Fitting a Nanobody to a Cupin Surface

How does a binder cover oily side chains without stranding the polar groups among them? That is the problem posed by this site on a cupin domain-containing protein from the Terrabacteria group. Its strands and loops mix aromatic rings and isoleucines with amides and charges, which need new partners if they lose their water.

The target sequence is: MMFKKIIIPKEELQFRQDGFDNKYLINEGSRAIGLFAISKNQEIPAQISAQDVCFFIIEGNIEVMLDDKNFNMKEGELLLIPKQTAYTVKMIEDTKFLTVRM

The starting nanobody is: EVQLVESGGGLVQTGGSLRLSCTASGSILKFSTMGWYRQVPGTQYELVAGIDFFGVTTYEDSVKGRFTISRDNAKNTLYLQMNSLKPEDTGMYYCAGKRGGRAPESWGQGTQVTVSS

This is the structural model for those sequences.
Amino acid sequence: MMFKKIIIPKEELQFRQDGFDNKYLINEGSRAIGLFAISKNQEIPAQISAQDVCFFIIEGNIEVMLDDKNFNMKEGELLLIPKQTAYTVKMIEDTKFLTVRM
Amino acid sequence: EVQLVESGGGLVQTGGSLRLSCTASGSILKFSTMGWYRQVPGTQYELVAGIDFFGVTTYEDSVKGRFTISRDNAKNTLYLQMNSLKPEDTGMYYCAGKRGGRAPESWGQGTQVTVSS
């Protein structure tokens, strides 16, 4: 539990070669706040979330593809994806990011 | 094609614990979602617990607080820790994975869990 503490998100994560690193700040069923470090060589399968999803880029670069739109996201940028929307994520660089599900 | 093999089932008394394992023949990070399903003979399959690529978990209401799904990506293994077991938890338990479809595309052969009174 990370309540009542200042968190420096990029310092909570390390890139891994055999998967990815993650830490959930909140993980309560349909509500989650997660931190992720995913290298560009990690393939990510297509996703559909039952909750609205927020992506916020802490460092690095990803491409998010949903419907017929592609979004290139860099440090400091945020994207909201509605629930029940199929999307794919491509790691352009080693990237650290935050997700919120609600 | 990723093959899934379950283990860890058995006979246990009410109140006991079991840990199920599901070992994959390849990377489990290929699945958008993995889960444990169970079937009592003559009934439909029900999702017991699921975990998505990012690690978000879901649980059937009757197992919340008693069962914990987890995974070890380096070992390509999915787990189900079952505590405080009840006779109604008896059934065949299956590991399954989705690759982006609405239904699981890969299934294991199952492992029997029997909870005695």

Numbering runs sequentially along each chain, not by an antibody scheme. Every structure and binding change here is a computer's prediction, not an experimental observation. Each round makes swaps in the binder and compares the result with the baseline, the best design so far.

Q: In binder loop CDR2, Phe54 rests against target Phe36, Gln47 and Phe97, with backbone hydrogen bonds to Asn22 and Tyr24. Binder Val56 meets target Tyr24 and Arg101. What does F54I+V56W do?

A: It ranks lower, and the model cannot place it reliably. Isoleucine may fill the ring's space poorly, though either swap could be responsible.

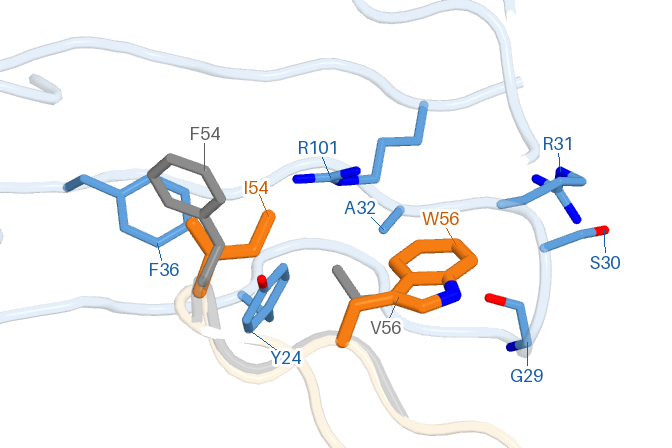
F54I+V56W is overlaid on the earlier pose near target Tyr24, Phe36 and Arg101, with old side chains gray, new ones orange and target residues blue. These views use one predicted model apiece and draw its polar contacts as dashes; some don't hold up in repeat predictions, and the text doesn't count them.

Q: Leu29, in the binder's CDR1, lies against target Phe20 and Gln42. What if it changes along with the Phe54 ring, in L29K+F54M?

A: The pair is predicted to be deleterious, and no dependable pose emerges. Adding charge beside a target ring and removing a binder ring could both cost hydrophobic packing.

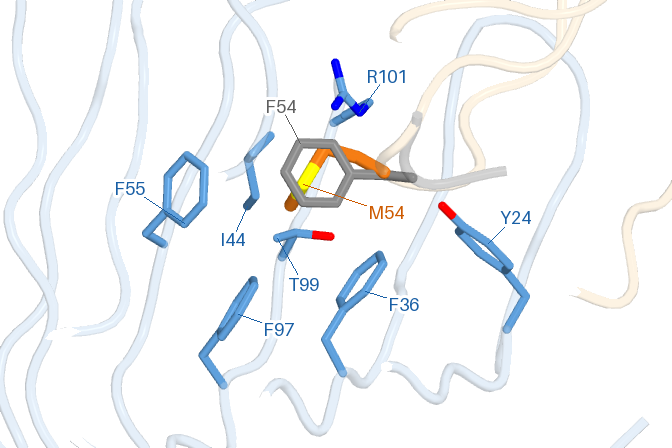
F54M is shown near target Tyr24, Phe36 and Phe97.

Q: Binder Val56 sits by target Tyr24 and Arg101, while its neighbor Thr57 grazes target Asn27. How does V56W+T57S fare?

A: It ranks about level and is not kept. Trp56 reaches target Gly29, Ser30, Arg31, Ala32 and Arg101, while Ser57 has no lasting contact. This apparent room for bulk points to F54I as the trouble in the first round.

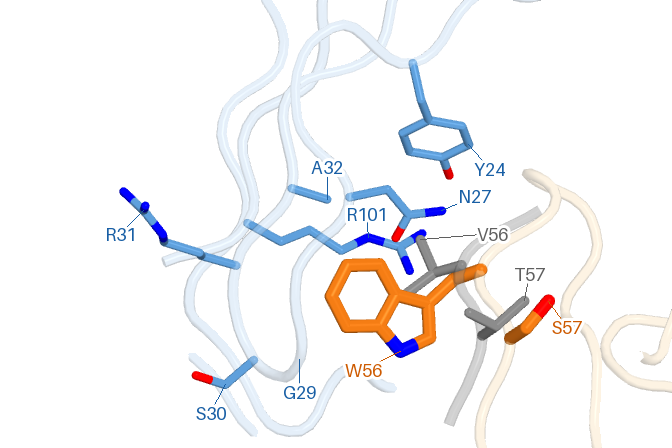
V56W+T57S appears with target Tyr24, Asn27, Ala32 and Arg101.

Q: The binder's CDR3 residues Ala103 and Pro104 have no consistent partner on the target. What comes of A103P+P104D?

A: The change is predicted to be neutral, so the baseline stands. Neither new residue engages the target, which probably explains the tie, although binder Phe54 picks up target Ile44.

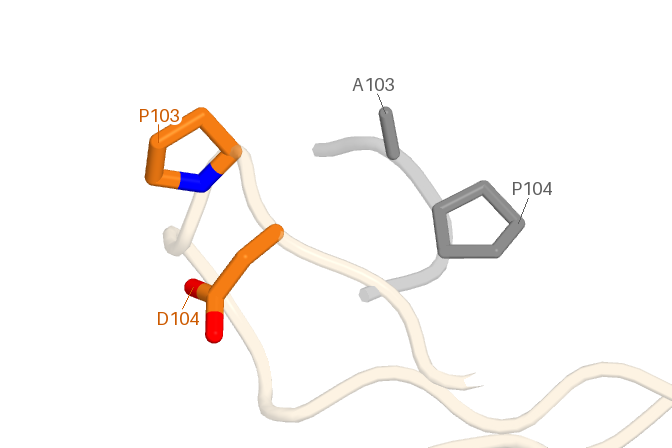
A103P+P104D is shown with the old binder laid onto the new pose and no target residue close enough to draw.

Q: In CDR1, binder Lys30 forms a salt bridge with target Glu43, and binder Ser32 leans on target Pro45. What about K30D+S32N?

A: It is predicted to be harmless, but is not adopted. Asp30 loses the bridge and only brushes target Pro45. Asn32 keeps the Pro45 contact and hydrogen-bonds to the target's Ala46 backbone, while binder Phe54 gains target Phe55. Gains and losses may cancel.

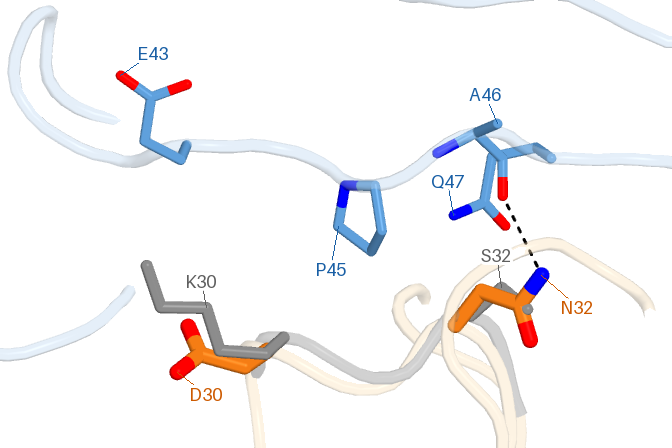
K30D+S32N is drawn beside target Glu43, Pro45 and Ala46.

Q: K30Y+V56I alters the same salt-bridging lysine and the valine beside target Tyr24 and Arg101. Where does it land?

A: It comes out ahead in the prediction and becomes the baseline. Tyr30 just grazes target Pro45, and Ile56 keeps valine's partners. Isoleucine's extra carbon may fit more snugly, but the contacts do not clearly explain the gain.

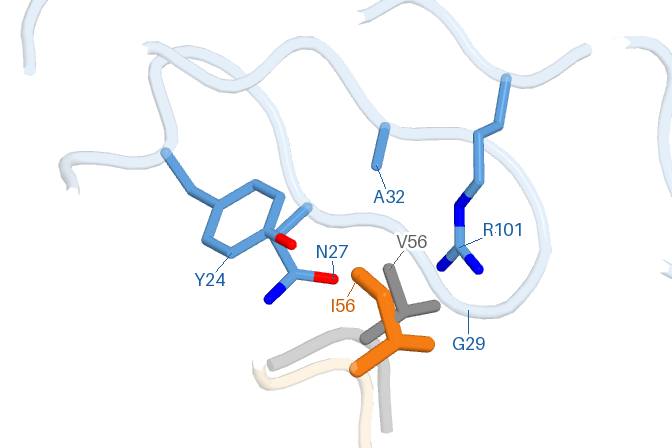
V56I is shown with target Tyr24 and Arg101.

Q: Binder Phe53, in CDR2, nestles against target Phe20, Ile44 and Pro45, and Gly100, in CDR3, skims target Ala46. What follows from F53E+G100A?

A: The variant is far less likely to bind, by the model, and has no reliable pose. A carboxylate on that oily patch is the likelier culprit, since burying charge is costly.

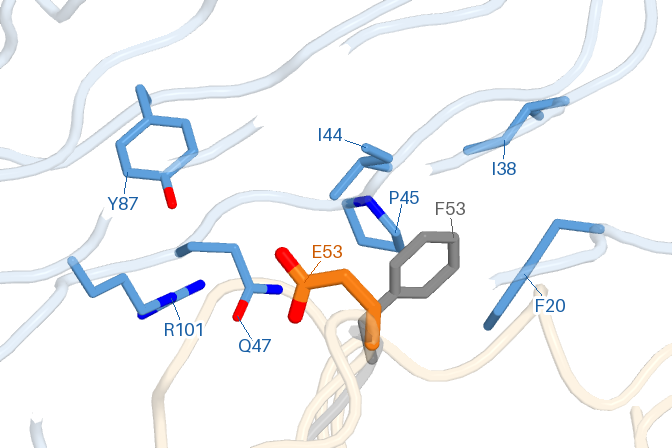
F53E appears among target Phe20, Ile44 and Pro45.

Q: Binder Leu29 now touches target Gly19 and Phe20, while Phe54 still meets target Phe36, Gln47 and Phe97. How does L29S+F54M compare?

A: It ranks far lower, without a trustworthy pose. Serine offers little nonpolar surface, and flexible methionine may be a poor substitute for a flat ring.

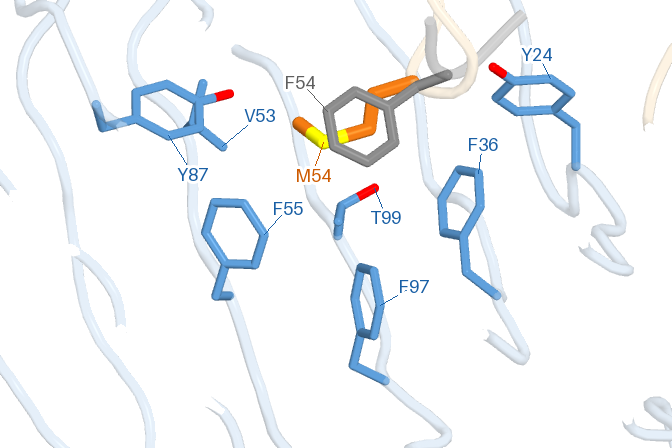
F54M is drawn with target Phe36, Phe55 and Phe97.

Q: Asp52, in the binder's CDR2, forms a salt bridge with target Arg101. What happens when L29F+D52L replaces both it and the leucine on target Phe20?

A: This is predicted to be very harmful, and the binder's placement becomes uncertain. The lost charge pair, crowding at binder position 29, or both could be to blame.

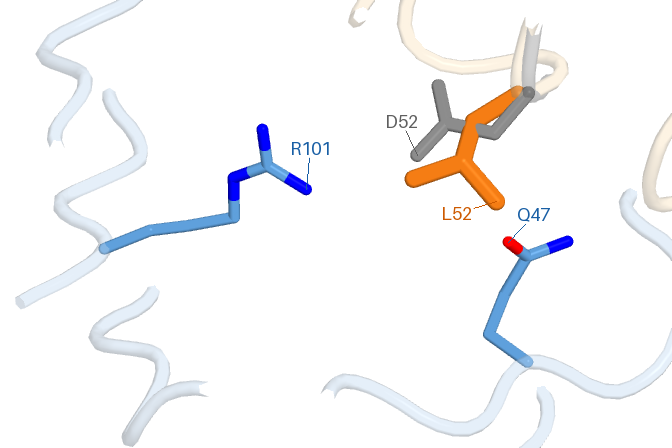
D52L is overlaid on the earlier pose beside target Gln47 and Arg101.

Q: Binder Ser32 and CDR3's Arg99 both contact target Pro45, and the arginine also pairs with target Glu43. What is the effect of S32T+R99S?

A: It comes out far behind in the prediction, with no credible pose. Since position 32 tolerates asparagine, losing arginine's salt bridge and packing is a plausible cause, though branched threonine might also fit badly.

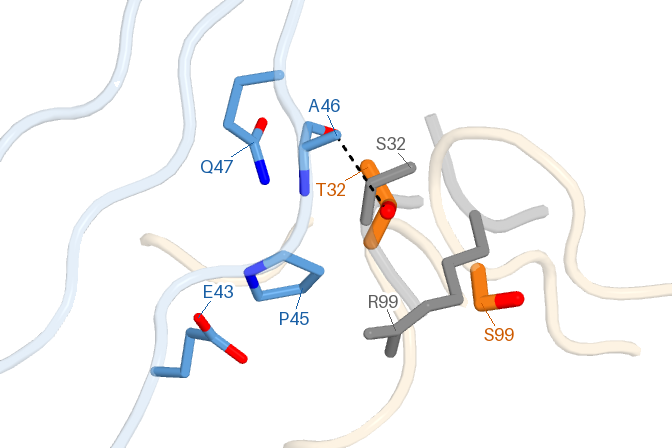
S32T+R99S is shown near target Glu43 and Pro45.

Q: Binder Tyr30 lightly touches target Pro45, and Phe54 lies against target Phe36 and Phe97. What does the model make of Y30F+F54A?

A: The pair is predicted to be strongly deleterious and cannot be placed with confidence. One swap removes a hydroxyl and the other a whole ring, so an empty space at binder position 54 is the natural suspect.

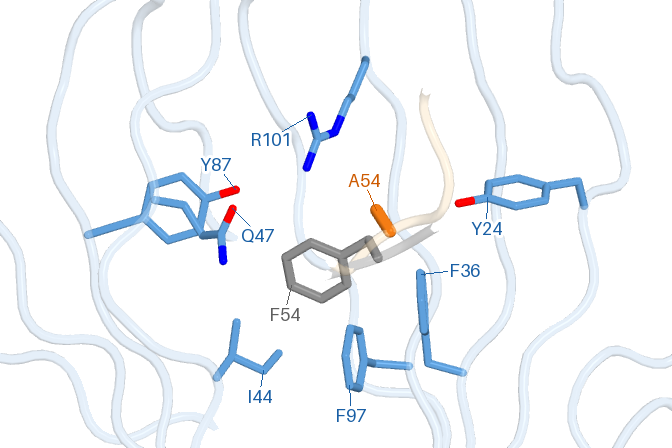
F54A appears with target Phe36, Gln47 and Phe97.

Q: Take binder Ser32, on target Pro45, and Ile56, on target Tyr24 and Arg101. How does S32R+I56F do?

A: It ranks about the same, leaving the baseline in place. Arg32 lies along target Pro45, Gln47 and Ile48. Phe56 makes a backbone hydrogen bond to target Tyr24 and touches target Ser30, Ala32, Gln51 and Arg101. Both positions seem to accept bulk without rewarding it.

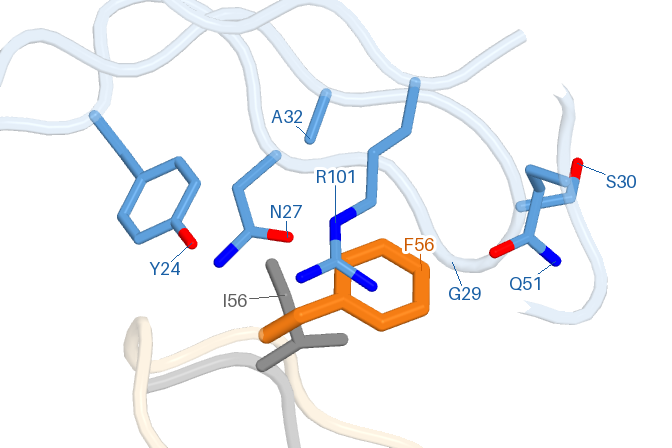
I56F is drawn near target Tyr24, Gln51 and Arg101.

Q: In CDR1, binder Phe31 brushes target Pro45, on which Ser32 rests. What does F31Y+S32G bring?

A: By the model, it is much less likely to bind, and no clear pose appears. The modest old contacts do not explain so large a drop. Perhaps glycine loosens the loop, or the added hydroxyl disturbs its shape.

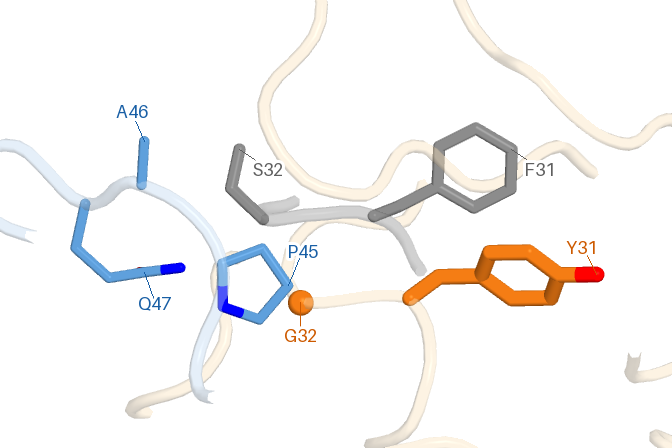
F31Y+S32G is shown beside target Pro45, Ala46 and Gln47.

Q: Binder Phe54 contacts target Phe36, Gln47 and Phe97, and the adjacent Gly55 grazes target Tyr24. What about F54W+G55T?

A: It is predicted to be beneficial and becomes the baseline. Trp54 keeps those partners and the backbone bond to target Tyr24, adds target Ile44, Phe55 and Arg101, and hydrogen-bonds to Gln47. Binder Thr55 skims target Phe20, Asn22 and Tyr24, while binder Asp52 loses its salt bridge. Fuller packing may explain the gain, but neither swap can claim it alone.

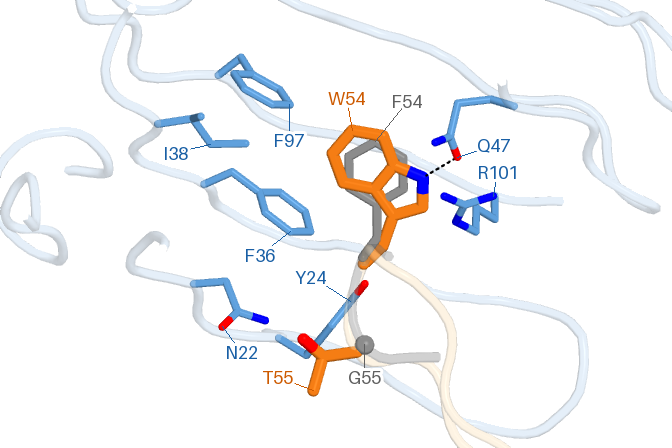
F54W+G55T appears among target Asn22, Tyr24, Phe36 and Gln47.

Q: Binder Tyr30 only brushes target Pro45, whereas binder Phe53 presses against target Phe20, Ile44 and Pro45. How does Y30F+F53L turn out?

A: It comes out far behind in the prediction, and the model settles on no pose. Leucine is oily too, so position 53 may need the breadth of a ring, although the loss of Tyr30's hydroxyl cannot be ruled out as a cause.

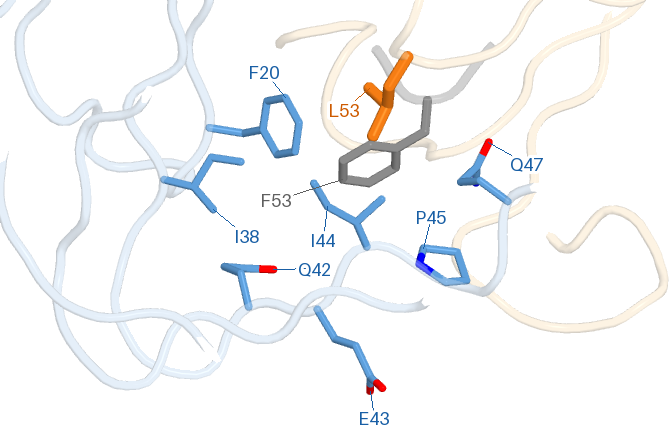
F53L is drawn with target Phe20, Ile44 and Pro45.

Q: Binder Leu29 rests on target Phe20, and Thr55 lightly meets target Phe20, Asn22 and Tyr24. Where does L29S+T55G rank?

A: It ranks far lower, with no convincing pose. Earlier baselines manage with Gly55, which casts suspicion on losing leucine, although Trp54 might depend on its threonine neighbor.

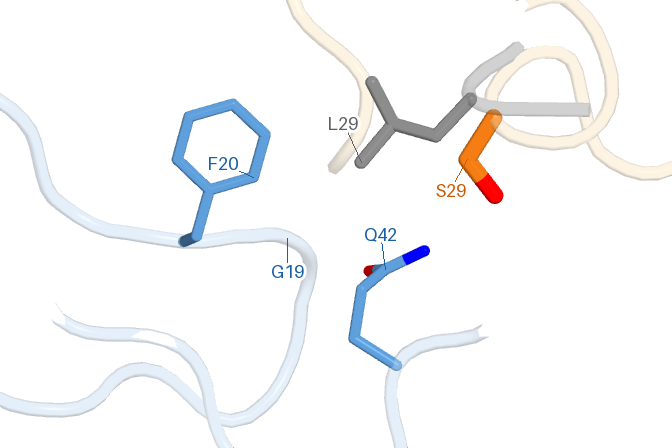
L29S is overlaid on the earlier pose near target Gly19, Phe20 and Gln42.

Q: Binder Trp54 sits among target Phe36, Ile44, Phe55, Phe97 and Arg101 and hydrogen-bonds to Gln47. Binder Gly101, in CDR3, has no regular partner. What does W54F+G101N do?

A: It is predicted to be helpful and becomes the baseline. Phe54 gives up target Arg101 and the hydrogen bond to Gln47, keeps the other packing, and makes backbone bonds to target Asn22 and Tyr24. Asn101 settles against target Ile48. Elsewhere, binder Ser32 bonds to the target's Ala46 backbone, Phe53 gains target Ile38, and Thr55 now rests on target Phe20. The gain may come from this broader fit, but the two swaps are not tested apart.

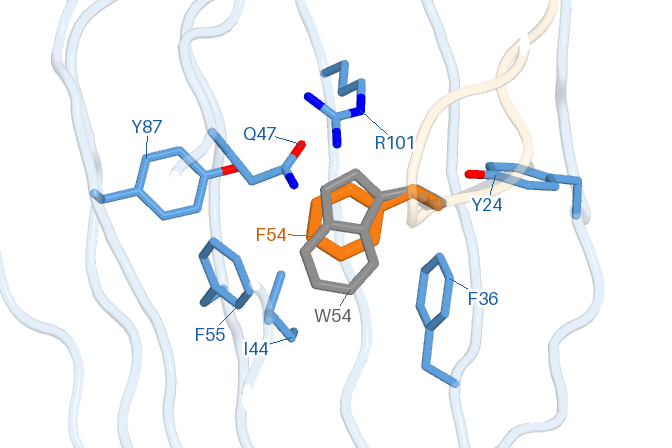
W54F is shown among target Tyr24, Phe36, Ile44, Gln47 and Phe55.

Q: Binder Leu29 lies against target Phe20 and Gln42, and binder Tyr30 skims target Pro45. What comes of L29F+Y30W?

A: The variant is far less likely to bind, by the model, and its placement is unreliable. Two larger side chains in a row may crowd CDR1 against the target.

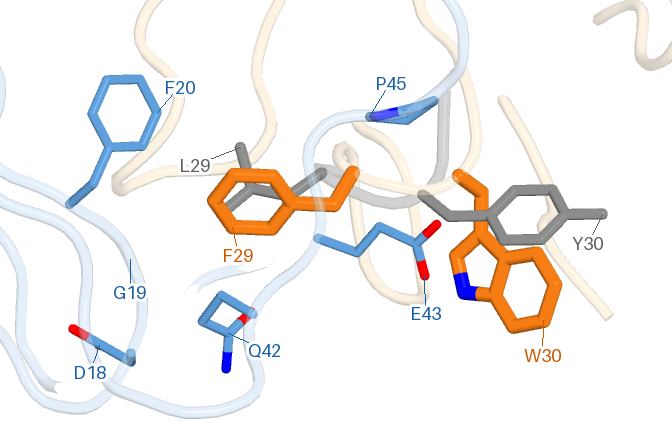
L29F+Y30W appears beside target Phe20, Gln42 and Pro45.

The best design overall is the baseline reached with W54F+G101N. It differs from the start by K30Y+G55T+V56I+G101N and ranks far higher, though the model is only moderately confident of its interface.

Its sequence is: EVQLVESGGGLVQTGGSLRLSCTASGSILYFSTMGWYRQVPGTQYELVAGIDFFTITTYEDSVKGRFTISRDNAKNTLYLQMNSLKPEDTGMYYCAGKRGNRAPESWGQGTQVTVSS

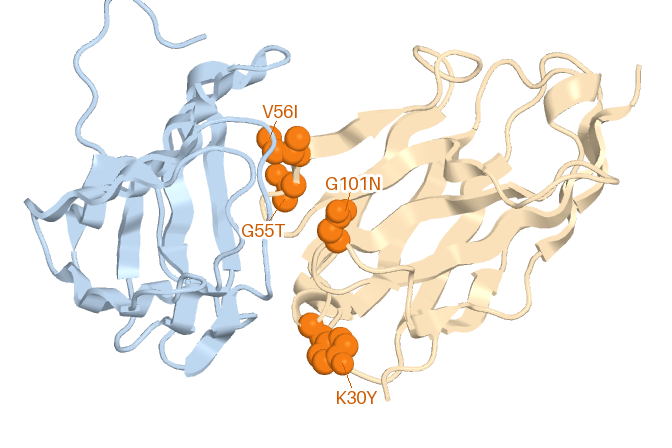
The whole final complex is shown with the target pale blue, the binder pale orange and the side chains that differ from the start as orange spheres.

So what does this target want from a binder? The predictions favor a nonpolar core built on two CDR2 rings. Binder Phe53 covers target Phe20, Ile38, Ile44 and Pro45, while Phe54 meets target Phe36, Ile44, Gln47, Phe55 and Phe97. Tryptophan also serves at position 54, at least beside Thr55. Leucine is favored at binder position 29, on target Phe20, and isoleucine at 56, on target Tyr24, where larger rings bring no evident gain.

Around that core, the favored design supplies small polar partners. Binder Thr55 hydrogen-bonds to target Asn22, Ser32 and Gly100 to the target's Ala46 backbone, and the backbone of framework Ala74 to target Asp18, while binder Asn101 extends the packing to target Ile48.

The predictions disfavor every variant that removes the ring at binder position 53 or 54 or replaces Leu29, and they suggest caution at binder Phe31, Asp52 and Arg99. Since all the swaps come in pairs, these remain inferences, but the pattern favors keeping the two rings and the leucine and refining the fit around them.